User: The target is a DUF2508 family protein from Roseburia: MFRFFQPEKTNDAHYTVLMNDLHQTAQDLQDAYRNLENVIDPDMIDCCIYELYSVQMRYKFLLASIKKIEDSYTKNPLEVSKS

The starting antibody Fv, numbered sequentially along its heavy (H:) and light (L:) chains, is: VH: EVQLVQSGAEVKKPGESLKISCKGSGYTFSLRSIGWVRQMPGKGLEWMGDILPLISLTTYSEKFKVQVTISADKSISTAYLQWSSLKASDTAMYYCARLEDDYGGYPHEVFDYWGQGTLVTVSS VL: DIVMTQTPLSLSVTPGQPASISCRSSQSLLHSDGNTYLHWYLQKPGQSPQLLIYKVSNRFSGVPDRFSGSGSGTDFTLKISRVEAEDVGVYYCSQTAGDPLTFGQGTKVEIK

Predicted starting complex, target first:
């Protein structure tokens, strides 16, 4: 990622991208659970489990990255208004 | 500062409906699950269920699954616990609490911040 | 369900003396991710519960270092090295390793 000239704007843009990615990943997580719930072929069960695990790992990574940014906002009260 | 502020105490009669609320502030509400915990008079703590507001994903204790409804409105950062028909045995203190949820699977994290509680009294 | 059993259920302590509370789970709280999901809460008189210790031994923010947690598998201990008047209340262990989340019965700590 190329960082722009203003770190605080870079953090805000990065936060927005991460939030959008997290929302999409949450939808993918619901889809992965649904796929696993509906799978019949025994060979496809393992496939569905690995797909679920992959989406779970991405979800956890995105959430951790967002929490890290939010923790920096807590040290700067003027930017704490997001929920 | 993370805060969970619950609606005020309720005095109800058996058969009445009730919806109590828990408003979260100081964090991104949609990203952390809110759990509901019952404490009957003089008793310990019981987990009732929780909700991840981002996708409205609810998990219920089997004991409470048919007795209550858990919901959230993330546009106002508020979670709800609701009864369609109260019983005298529902008399209790009800807490909301935030899970540090990295939900994409088990296990749940810990309840790190708690609301002040809502006392519900159901008298016949 | 994972049953959490606390002993003792009540404890009367002279100020400045140590206290120890035991918590046992009906099955291991060790998760495949390597963490053990056992937590401790304090409910002071007239207050909501507050987190003390998470994942066995980690003190939550603002919790004094006289509180410590230890244990593994199914056996866990909360220790207070020197009990103070502000430590009175009911202590609960809890697990988040399995579904449903469960609490111990509570241990009431009082000052003699």
């Amino acid at each position: 990622m190329f960082r722009f000239f203003q770190p605080e704007k870079t953090n805000d843009a990065h936060y927005t991208v991460l939030m959008n990615d997290l929302h999409q990943t949450a939808q993918d997580l619901q889809d992965a659970y649904r796929n696993l719930e509906n799978v019949i072929d025994p060979d496809m069960i393992d496939c569905c489990i690995y797909e679920l695990y992959s989406v779970q790992m991405r979800y956890k990574f995105l959430l951790a990255s967002i929490k890290k940014i939010e923790d920096s906002y807590t040290k700067n009260p003027l930017e704490v208004s997001k929920s | 500062e993370v805060q969970l502020v619950q609606s005020g105490a309720e005095v109800k009669k058996p058969g009445e409906s009730l919806k109590i609320s828990c408003k979260g502030s100081g964090y991104t509400f949609s990203l952390r699950s809110i759990g509901w915990v019952r404490q009957m008079p003089g008793k310990g703590l019981e987990w009732m269920g929780d909700i991840l507001p981002l996708i409205s994903l609810t998990t219920y204790s089997e004991k409470f699954k048919v007795q209550v409804t858990i919901s959230a409105d993330k546009s106002i950062s508020t979670a709800y616990l609701q009864w369609s028909s109260l019983k005298a045995s529902d008399t209790a203190m009800y807490y909301c609490a935030r899970l540090e949820d990295d939900y994409g699977g088990y296990p749940h994290e810990v309840f790190d911040y708690w609301g002040q509680g809502t006392l519900v009294t159901v008298s016949s | 369900d994972i049953v959490m059993t606390q002993t003792p259920l009540s404890l009367s302590v002279t100020p400045g003396q140590p206290a120890s509370i035991s918590c046992r789970s009906s099955q291991s709280l060790l998760h495949s991710d390597g963490n053990t999901y056992l937590h401790w809460y304090l409910q002071k008189p007239g207050q909501s519960p507050q987190l003390l210790i998470y994942k066995v031994s980690n003190r939550f923010s603002g919790v004094p270092d006289r509180f410590s947690g230890s244990g593994s598998g199914t056996d866990f201990t909360l220790k207070i090295s020197r009990v103070e008047a502000e430590d009175v209340g009911v202590y609960y262990c809890s697990q988040t390793a399995g579904d449903p989340l469960t609490f111990g019965q509570g241990t009431k700590v009082e000052i003699k």

Model: Every structure and outcome here is a computed prediction, and none has been checked by experiment.

User: What happens on changing H: leucine 31 to phenylalanine?

Model: It is a predicted loss. H:Leu31, in CDR-H1, rests against target Met19, while the mutant has no reliable placement on the target. The larger, rigid ring may fit poorly here.

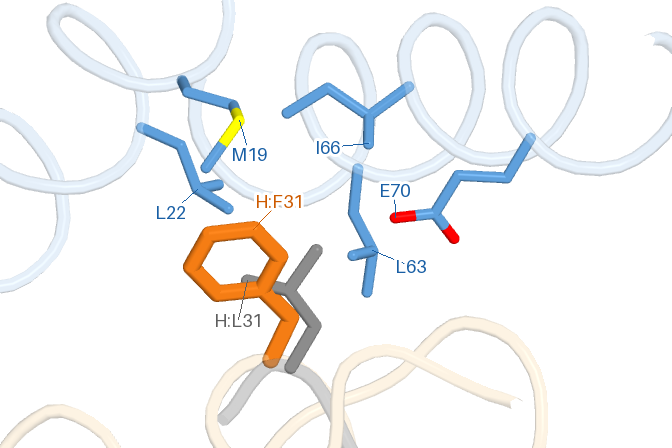
H: leucine 31 to phenylalanine, with the old side chain gray, the new one orange, and target residues including Met19, Leu63 and Ile66 blue. Only one of the repeated predictions is pictured each time, with dashes for its possible hydrogen bonds; the text counts only contacts that most of the models share.

User: And H: glutamate 100 to leucine?

Model: This is predicted to be deleterious. H:Glu100, in CDR-H3, forms a salt bridge with target Lys67. Leucine cannot pair with that charge, which may be why no dependable pose emerges.

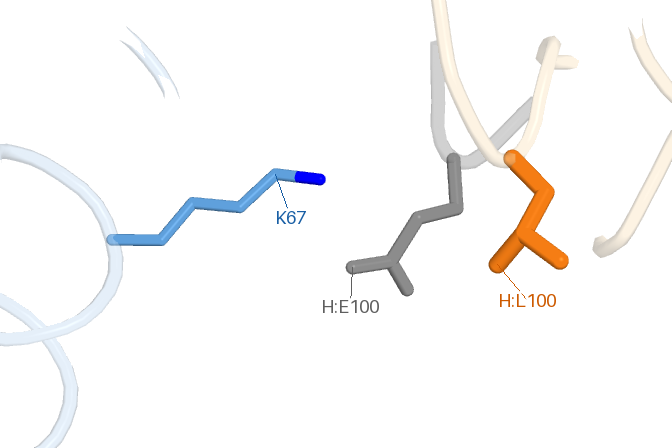
H: glutamate 100 to leucine, beside target Lys67.

User: What about H: phenylalanine 29 to serine?

Model: A predicted loss follows, and the docking becomes uncertain. H:Phe29 has no consistent target contact, but this position usually points into the antibody core, so its ring may support CDR-H1.

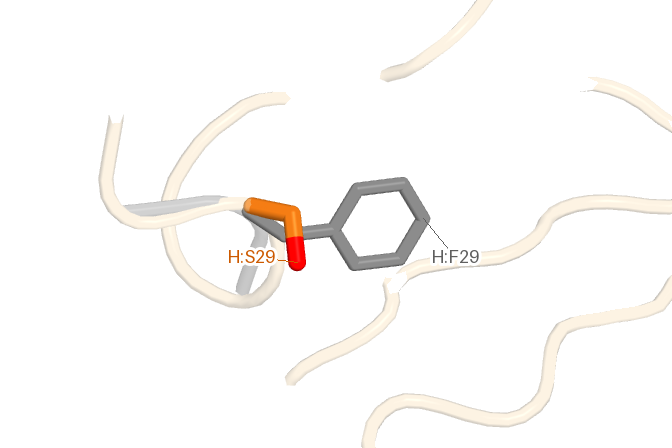
H: phenylalanine 29 to serine, laid onto the earlier pose, with no target residue close enough to draw.

User: How about H: isoleucine 55 to tryptophan with H: glycine 104 to serine?

Model: The pair is predicted to be deleterious. H:Ile55, in CDR-H2, lies against target Ala26 and Gln30, and H:Gly104, in CDR-H3, grazes target Leu29 and Tyr59. The mutant cannot be placed reliably. Both edits add bulk, so either could crowd the helices.

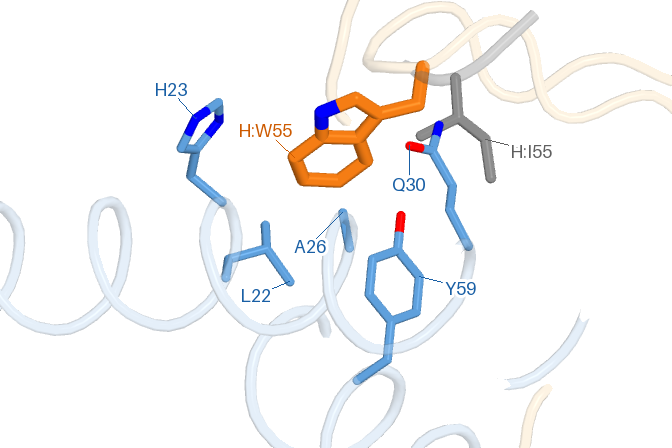
H: isoleucine 55 to tryptophan, near target Ala26, Gln30 and Tyr59.

User: What does H: threonine 28 to tyrosine do?

Model: It gives a predicted loss, leaving the start as the running best. H:Thr28, in CDR-H1, hydrogen-bonds to target Glu70, whereas the mutant lacks a convincing pose. Tyrosine may hold its hydroxyl too far out to substitute.

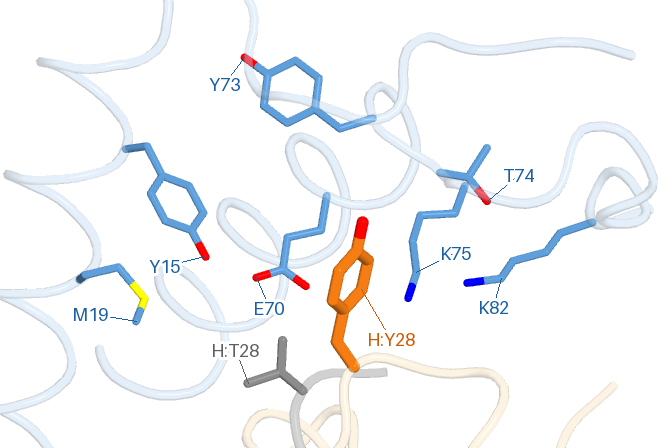
H: threonine 28 to tyrosine, near target Tyr15, Met19 and Glu70.

User: And H: arginine 32 to tyrosine?

Model: This is a predicted gain and becomes the running best. H:Arg32, in CDR-H1, presses against target Lys67, bringing two positive charges together. Tyrosine keeps the contact as the pose shifts, probably relieving repulsion while offering a ring to the lysine's hydrocarbon stem.

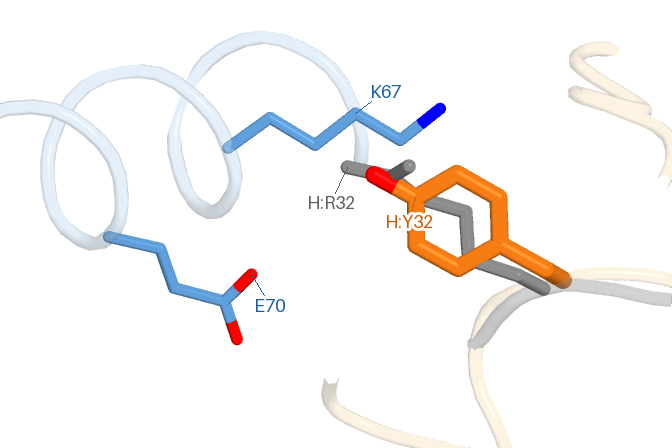
H: arginine 32 to tyrosine, beside target Lys67 and Glu70.

User: What about H: serine 30 to glutamate?

Model: It is predicted to be neutral and is not kept. H:Ser30, in CDR-H1, has no stable partner on the target. Glutamate hydrogen-bonds to target His23, and H:Glu100 gains packing against target Lys67, yet these additions bring no net advantage.

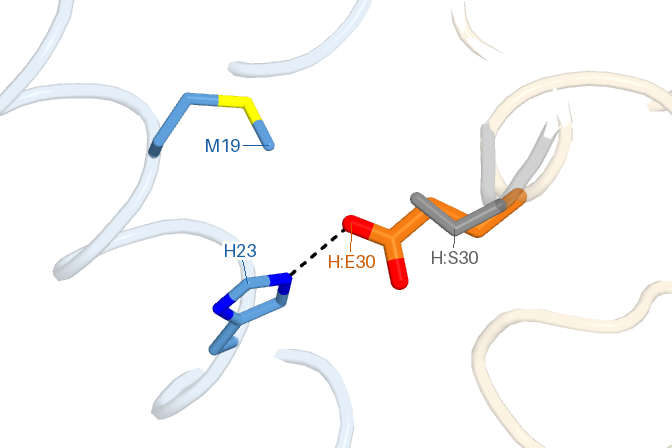
H: serine 30 to glutamate, beside target Met19 and His23.

User: Suppose H: aspartate 102 to serine comes with H: tyrosine 103 to leucine?

Model: The prediction is essentially unchanged, and the running best stands. Both original CDR-H3 residues lean on target Lys60. H:Ser102 loses touch, while H:Leu103 meets target Tyr59 instead, suggesting that the old contacts are dispensable or compensated.

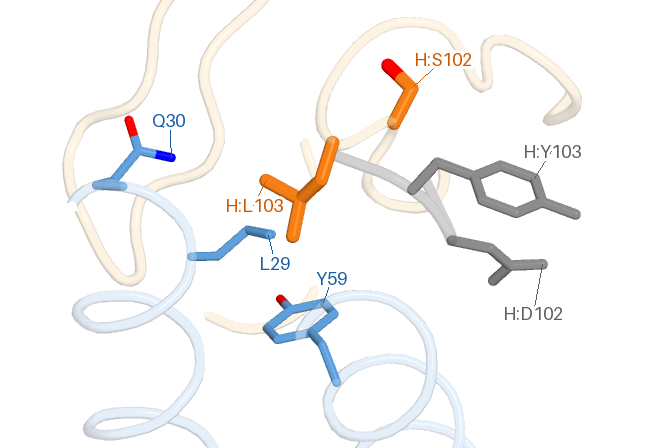
H: aspartate 102 to serine and H: tyrosine 103 to leucine, near target Leu29, Gln30 and Tyr59, with the old binder laid onto the new pose.

User: How about H: leucine 52 to aspartate with H: tyrosine 103 to threonine?

Model: Together they give a large predicted gain, and both carry forward. H:Leu52, in CDR-H2, only brushes target Tyr59, whereas aspartate packs against it and forms a hydrogen bond, a natural pairing of carboxylate and phenolic hydroxyl. H:Thr103 gives up the contact with target Lys60.

The pose also shifts. H:Leu31 trades target Met19 for Ile66 and makes a backbone hydrogen bond to target Lys67, while H:Ile55 reaches target Leu29. The aspartate plausibly anchors this arrangement, but neither edit is tested alone.

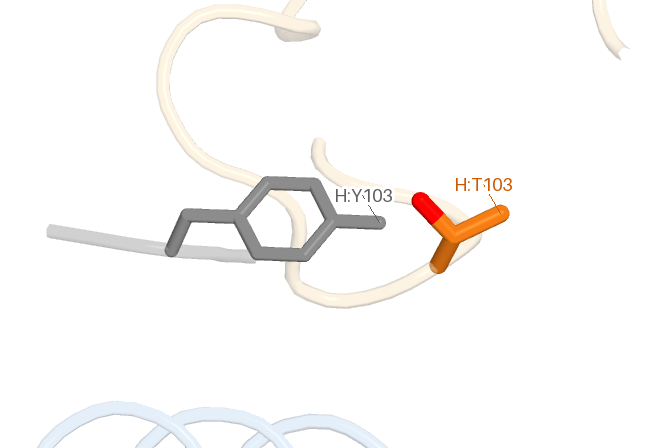
H: tyrosine 103 to threonine, with the old binder laid onto the new pose and no target residue close enough to draw.

User: And H: leucine 31 to aspartate with H: tyrosine 106 to isoleucine?

Model: The predicted loss is large. H:Leu31 nestles against target Leu63 and Ile66, and H:Tyr106, in CDR-H3, skims target Lys60. The mutant has no trustworthy pose. A charge on that hydrophobic patch is probably costly, though either edit could contribute.

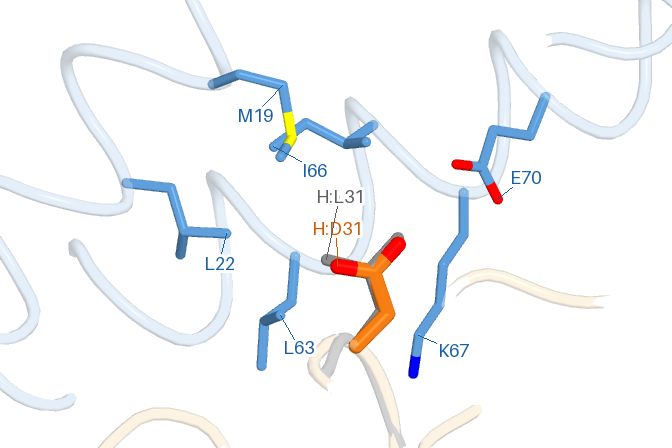
H: leucine 31 to aspartate, laid onto the earlier pose, near target Leu63, Ile66 and Lys67.

User: What about H: leucine 31 to asparagine alone?

Model: It is predicted to be strongly deleterious. Leucine's fit against target Leu63 and Ile66 gives way to an uncertain placement. Asparagine is similar in size but polar, which suggests that hydrophobic character matters here.

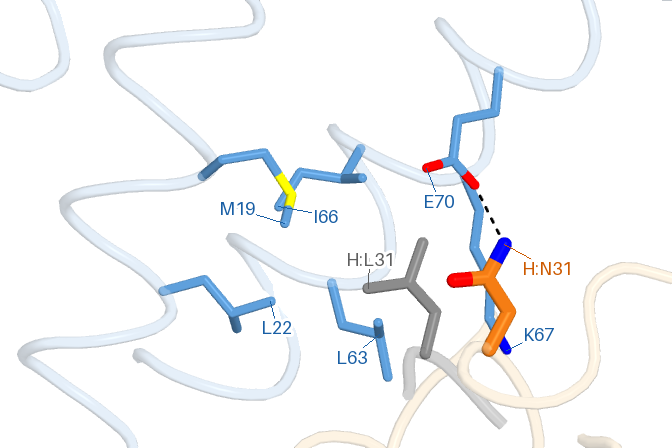
H: leucine 31 to asparagine, near target Leu63, Ile66 and Lys67.

User: What comes of H: tyrosine 32 to lysine with L: alanine 97 to serine?

Model: A large predicted loss results. H:Lys32 still touches target Lys67, and L: position 97, in CDR-L3, has no lasting contact either way. As the pose moves, H:Leu31 loses target Ile66 and its backbone bond to target Lys67, and H:Ile55 stops packing against target Gln30. Renewed positive charge would fit the arginine result, but the edits are not separated.

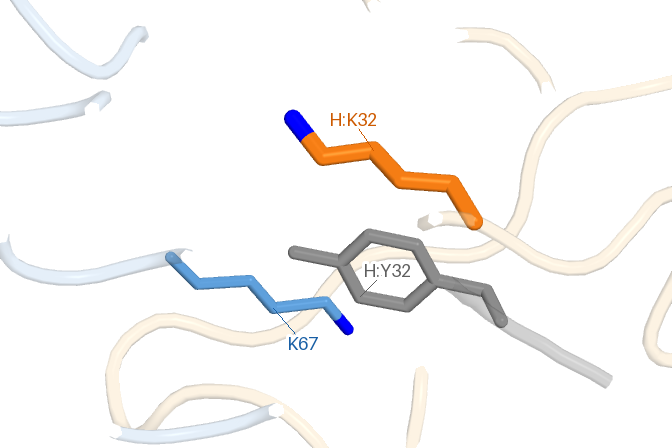
H: tyrosine 32 to lysine, beside target Lys67.

User: How does H: serine 30 to glutamate fare on the current running best?

Model: Here it is predicted to be beneficial, and it is kept. Where serine has no steady contact, glutamate both hydrogen-bonds to target His23 and packs against it. The pose adjusts, bringing H:Leu54 against that histidine and H:Asp101 into a salt bridge with target Lys67. Since this edit is neutral on the earlier background, its value seems to depend on the intervening pair at H: positions 52 and 103.

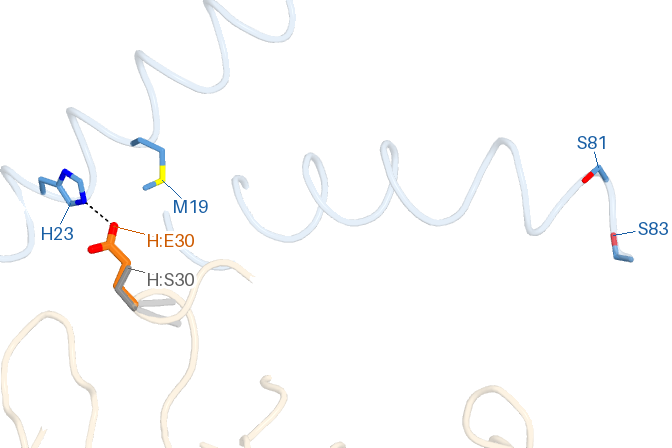
H: serine 30 to glutamate, near target Met19 and His23.

User: And H: leucine 31 to glutamate?

Model: That is a predicted loss. Glutamate retains target Leu63 and the backbone bond to target Lys67, but loses target Ile66 and sits near the negative target Glu70. H:Glu30 also stops packing against target His23. Glutamate's longer stem may partly mimic leucine, while its charge probably works against it.

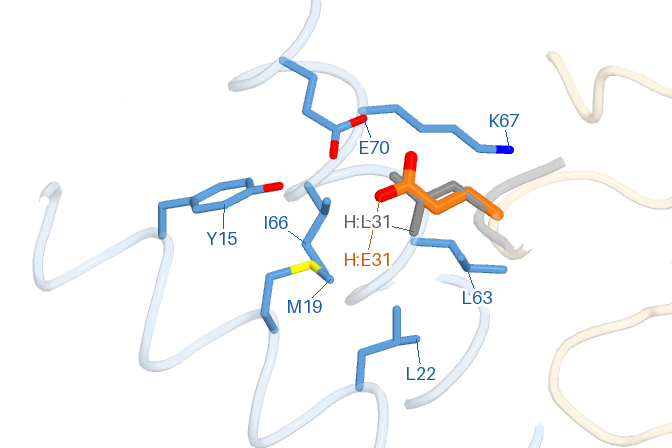
H: leucine 31 to glutamate, near target Leu63, Ile66, Lys67 and Glu70.

User: What about H: glycine 105 to histidine?

Model: This CDR-H3 edit is predicted to be neutral and is left out. Glycine has no regular target contact, and histidine merely grazes target Lys60. The salt bridge from H:Asp101 to target Lys67 disappears without evident net cost.

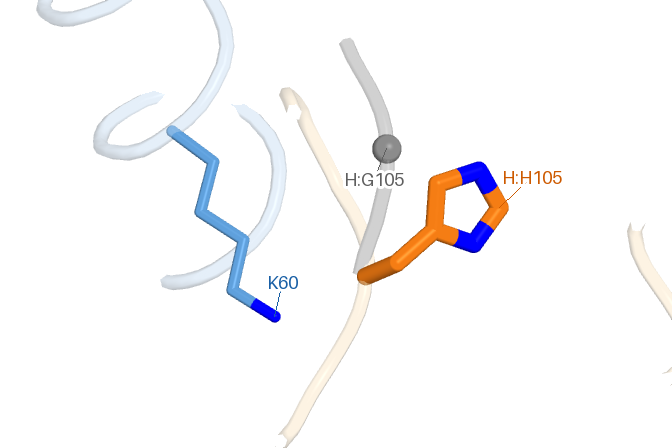
H: glycine 105 to histidine, beside target Lys60.

User: What does H: threonine 28 to arginine do?

Model: It is predicted to be deleterious. Arginine replaces threonine's hydrogen bond to target Glu70 with packing and a salt bridge. However, H:Glu30 loses its packing against target His23, and H:Asp101 its bridge to target Lys67. Taken with the tyrosine mutant, this suggests that a small side chain fits better.

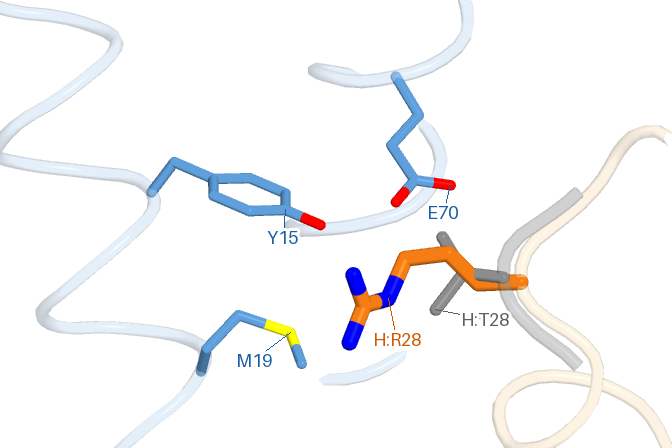
H: threonine 28 to arginine, near target Tyr15, Met19 and Glu70.

User: And H: glutamate 30 to tyrosine?

Model: Little change is predicted, so glutamate stays. Tyrosine lies against target Met19 and His23 but lacks the hydrogen bond. Elsewhere, H:Asp52 loses packing against target Tyr59, H:Leu54 leaves target His23, and H:Asp101 loses its salt bridge. The ring's added surface may offset these losses.

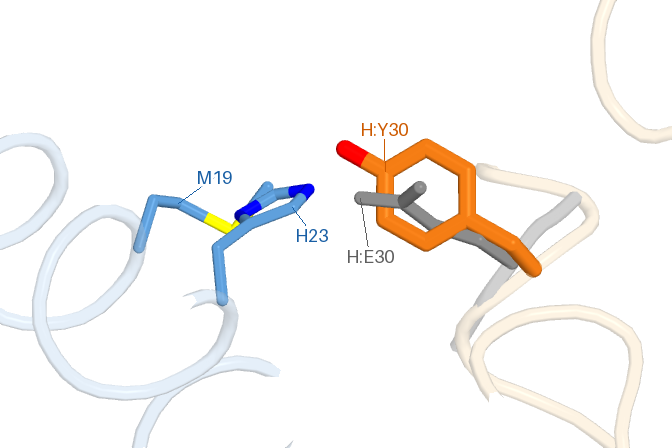
H: glutamate 30 to tyrosine, beside target Met19 and His23.

User: How about H: isoleucine 55 to methionine with H: threonine 103 to tryptophan?

Model: The pair brings a predicted loss and is dropped. Methionine keeps isoleucine's contacts with target Ala26, Leu29, Gln30 and Tyr59 and adds target Tyr33. Neither residue at H: position 103 engages the target consistently. The contacts do not explain this outcome.

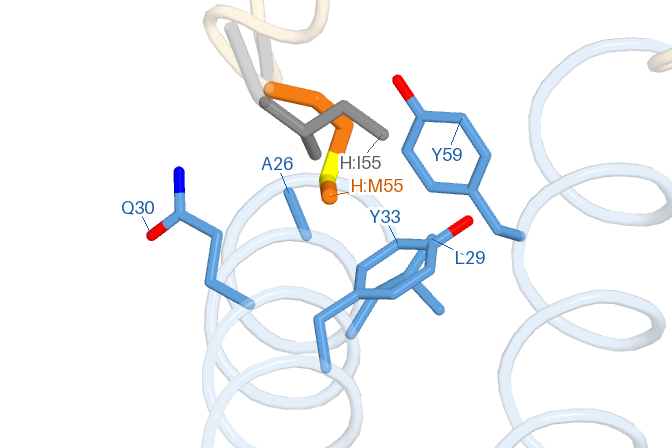
H: isoleucine 55 to methionine, among target Ala26, Leu29, Gln30, Tyr33 and Tyr59.

User: Which design is best overall?

Model: It combines H: serine 30 to glutamate, H: arginine 32 to tyrosine, H: leucine 52 to aspartate and H: tyrosine 103 to threonine. It shows a large predicted gain over the start, with moderate confidence in the modelled interface.

Its sequence is: VH: EVQLVQSGAEVKKPGESLKISCKGSGYTFELYSIGWVRQMPGKGLEWMGDIDPLISLTTYSEKFKVQVTISADKSISTAYLQWSSLKASDTAMYYCARLEDDTGGYPHEVFDYWGQGTLVTVSS VL: DIVMTQTPLSLSVTPGQPASISCRSSQSLLHSDGNTYLHWYLQKPGQSPQLLIYKVSNRFSGVPDRFSGSGSGTDFTLKISRVEAEDVGVYYCSQTAGDPLTFGQGTKVEIK

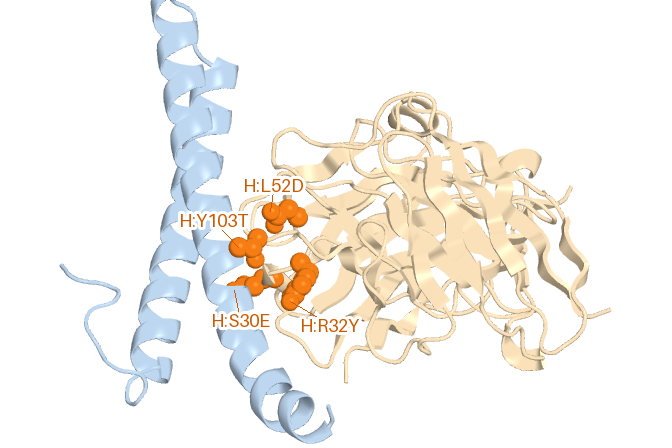
The whole final complex, with the target pale blue, the binder pale orange, and side chains that differ from the start as orange spheres.

User: What does this target want from a binder?

Model: The predictions favor a heavy-chain grip on its helices. In CDR-H1, they prefer small, polar H:Thr28 at target Glu70, aliphatic H:Leu31 against target Leu63 and Ile66, and uncharged H:Tyr32 along target Lys67. At H: position 30, glutamate and tyrosine serve target His23 about equally.

In CDR-H2, the favored design has a hydrogen-bond acceptor, H:Asp52, at target Tyr59, although its benefit is seen only together with H:Thr103. Hydrophobic H:Leu54, H:Ile55 and H:Leu57 cover the helical face from target Leu22 to Tyr33. CDR-H3 supplies H:Tyr106 against target Lys60 and an acid for target Lys67, initially H:Glu100 and finally H:Asp101, whose bridge appears dispensable.

The predictions argue against polar, charged or aromatic replacements for H:Leu31, positive charge at H: position 32, bulk at H: position 28, and removing the ring of H:Phe29 or the charge of H:Glu100. Replacing H:Ile55 is also disfavored, though only in paired edits. An added contact alone does not ensure a predicted gain, so each edit needs judging across the whole interface.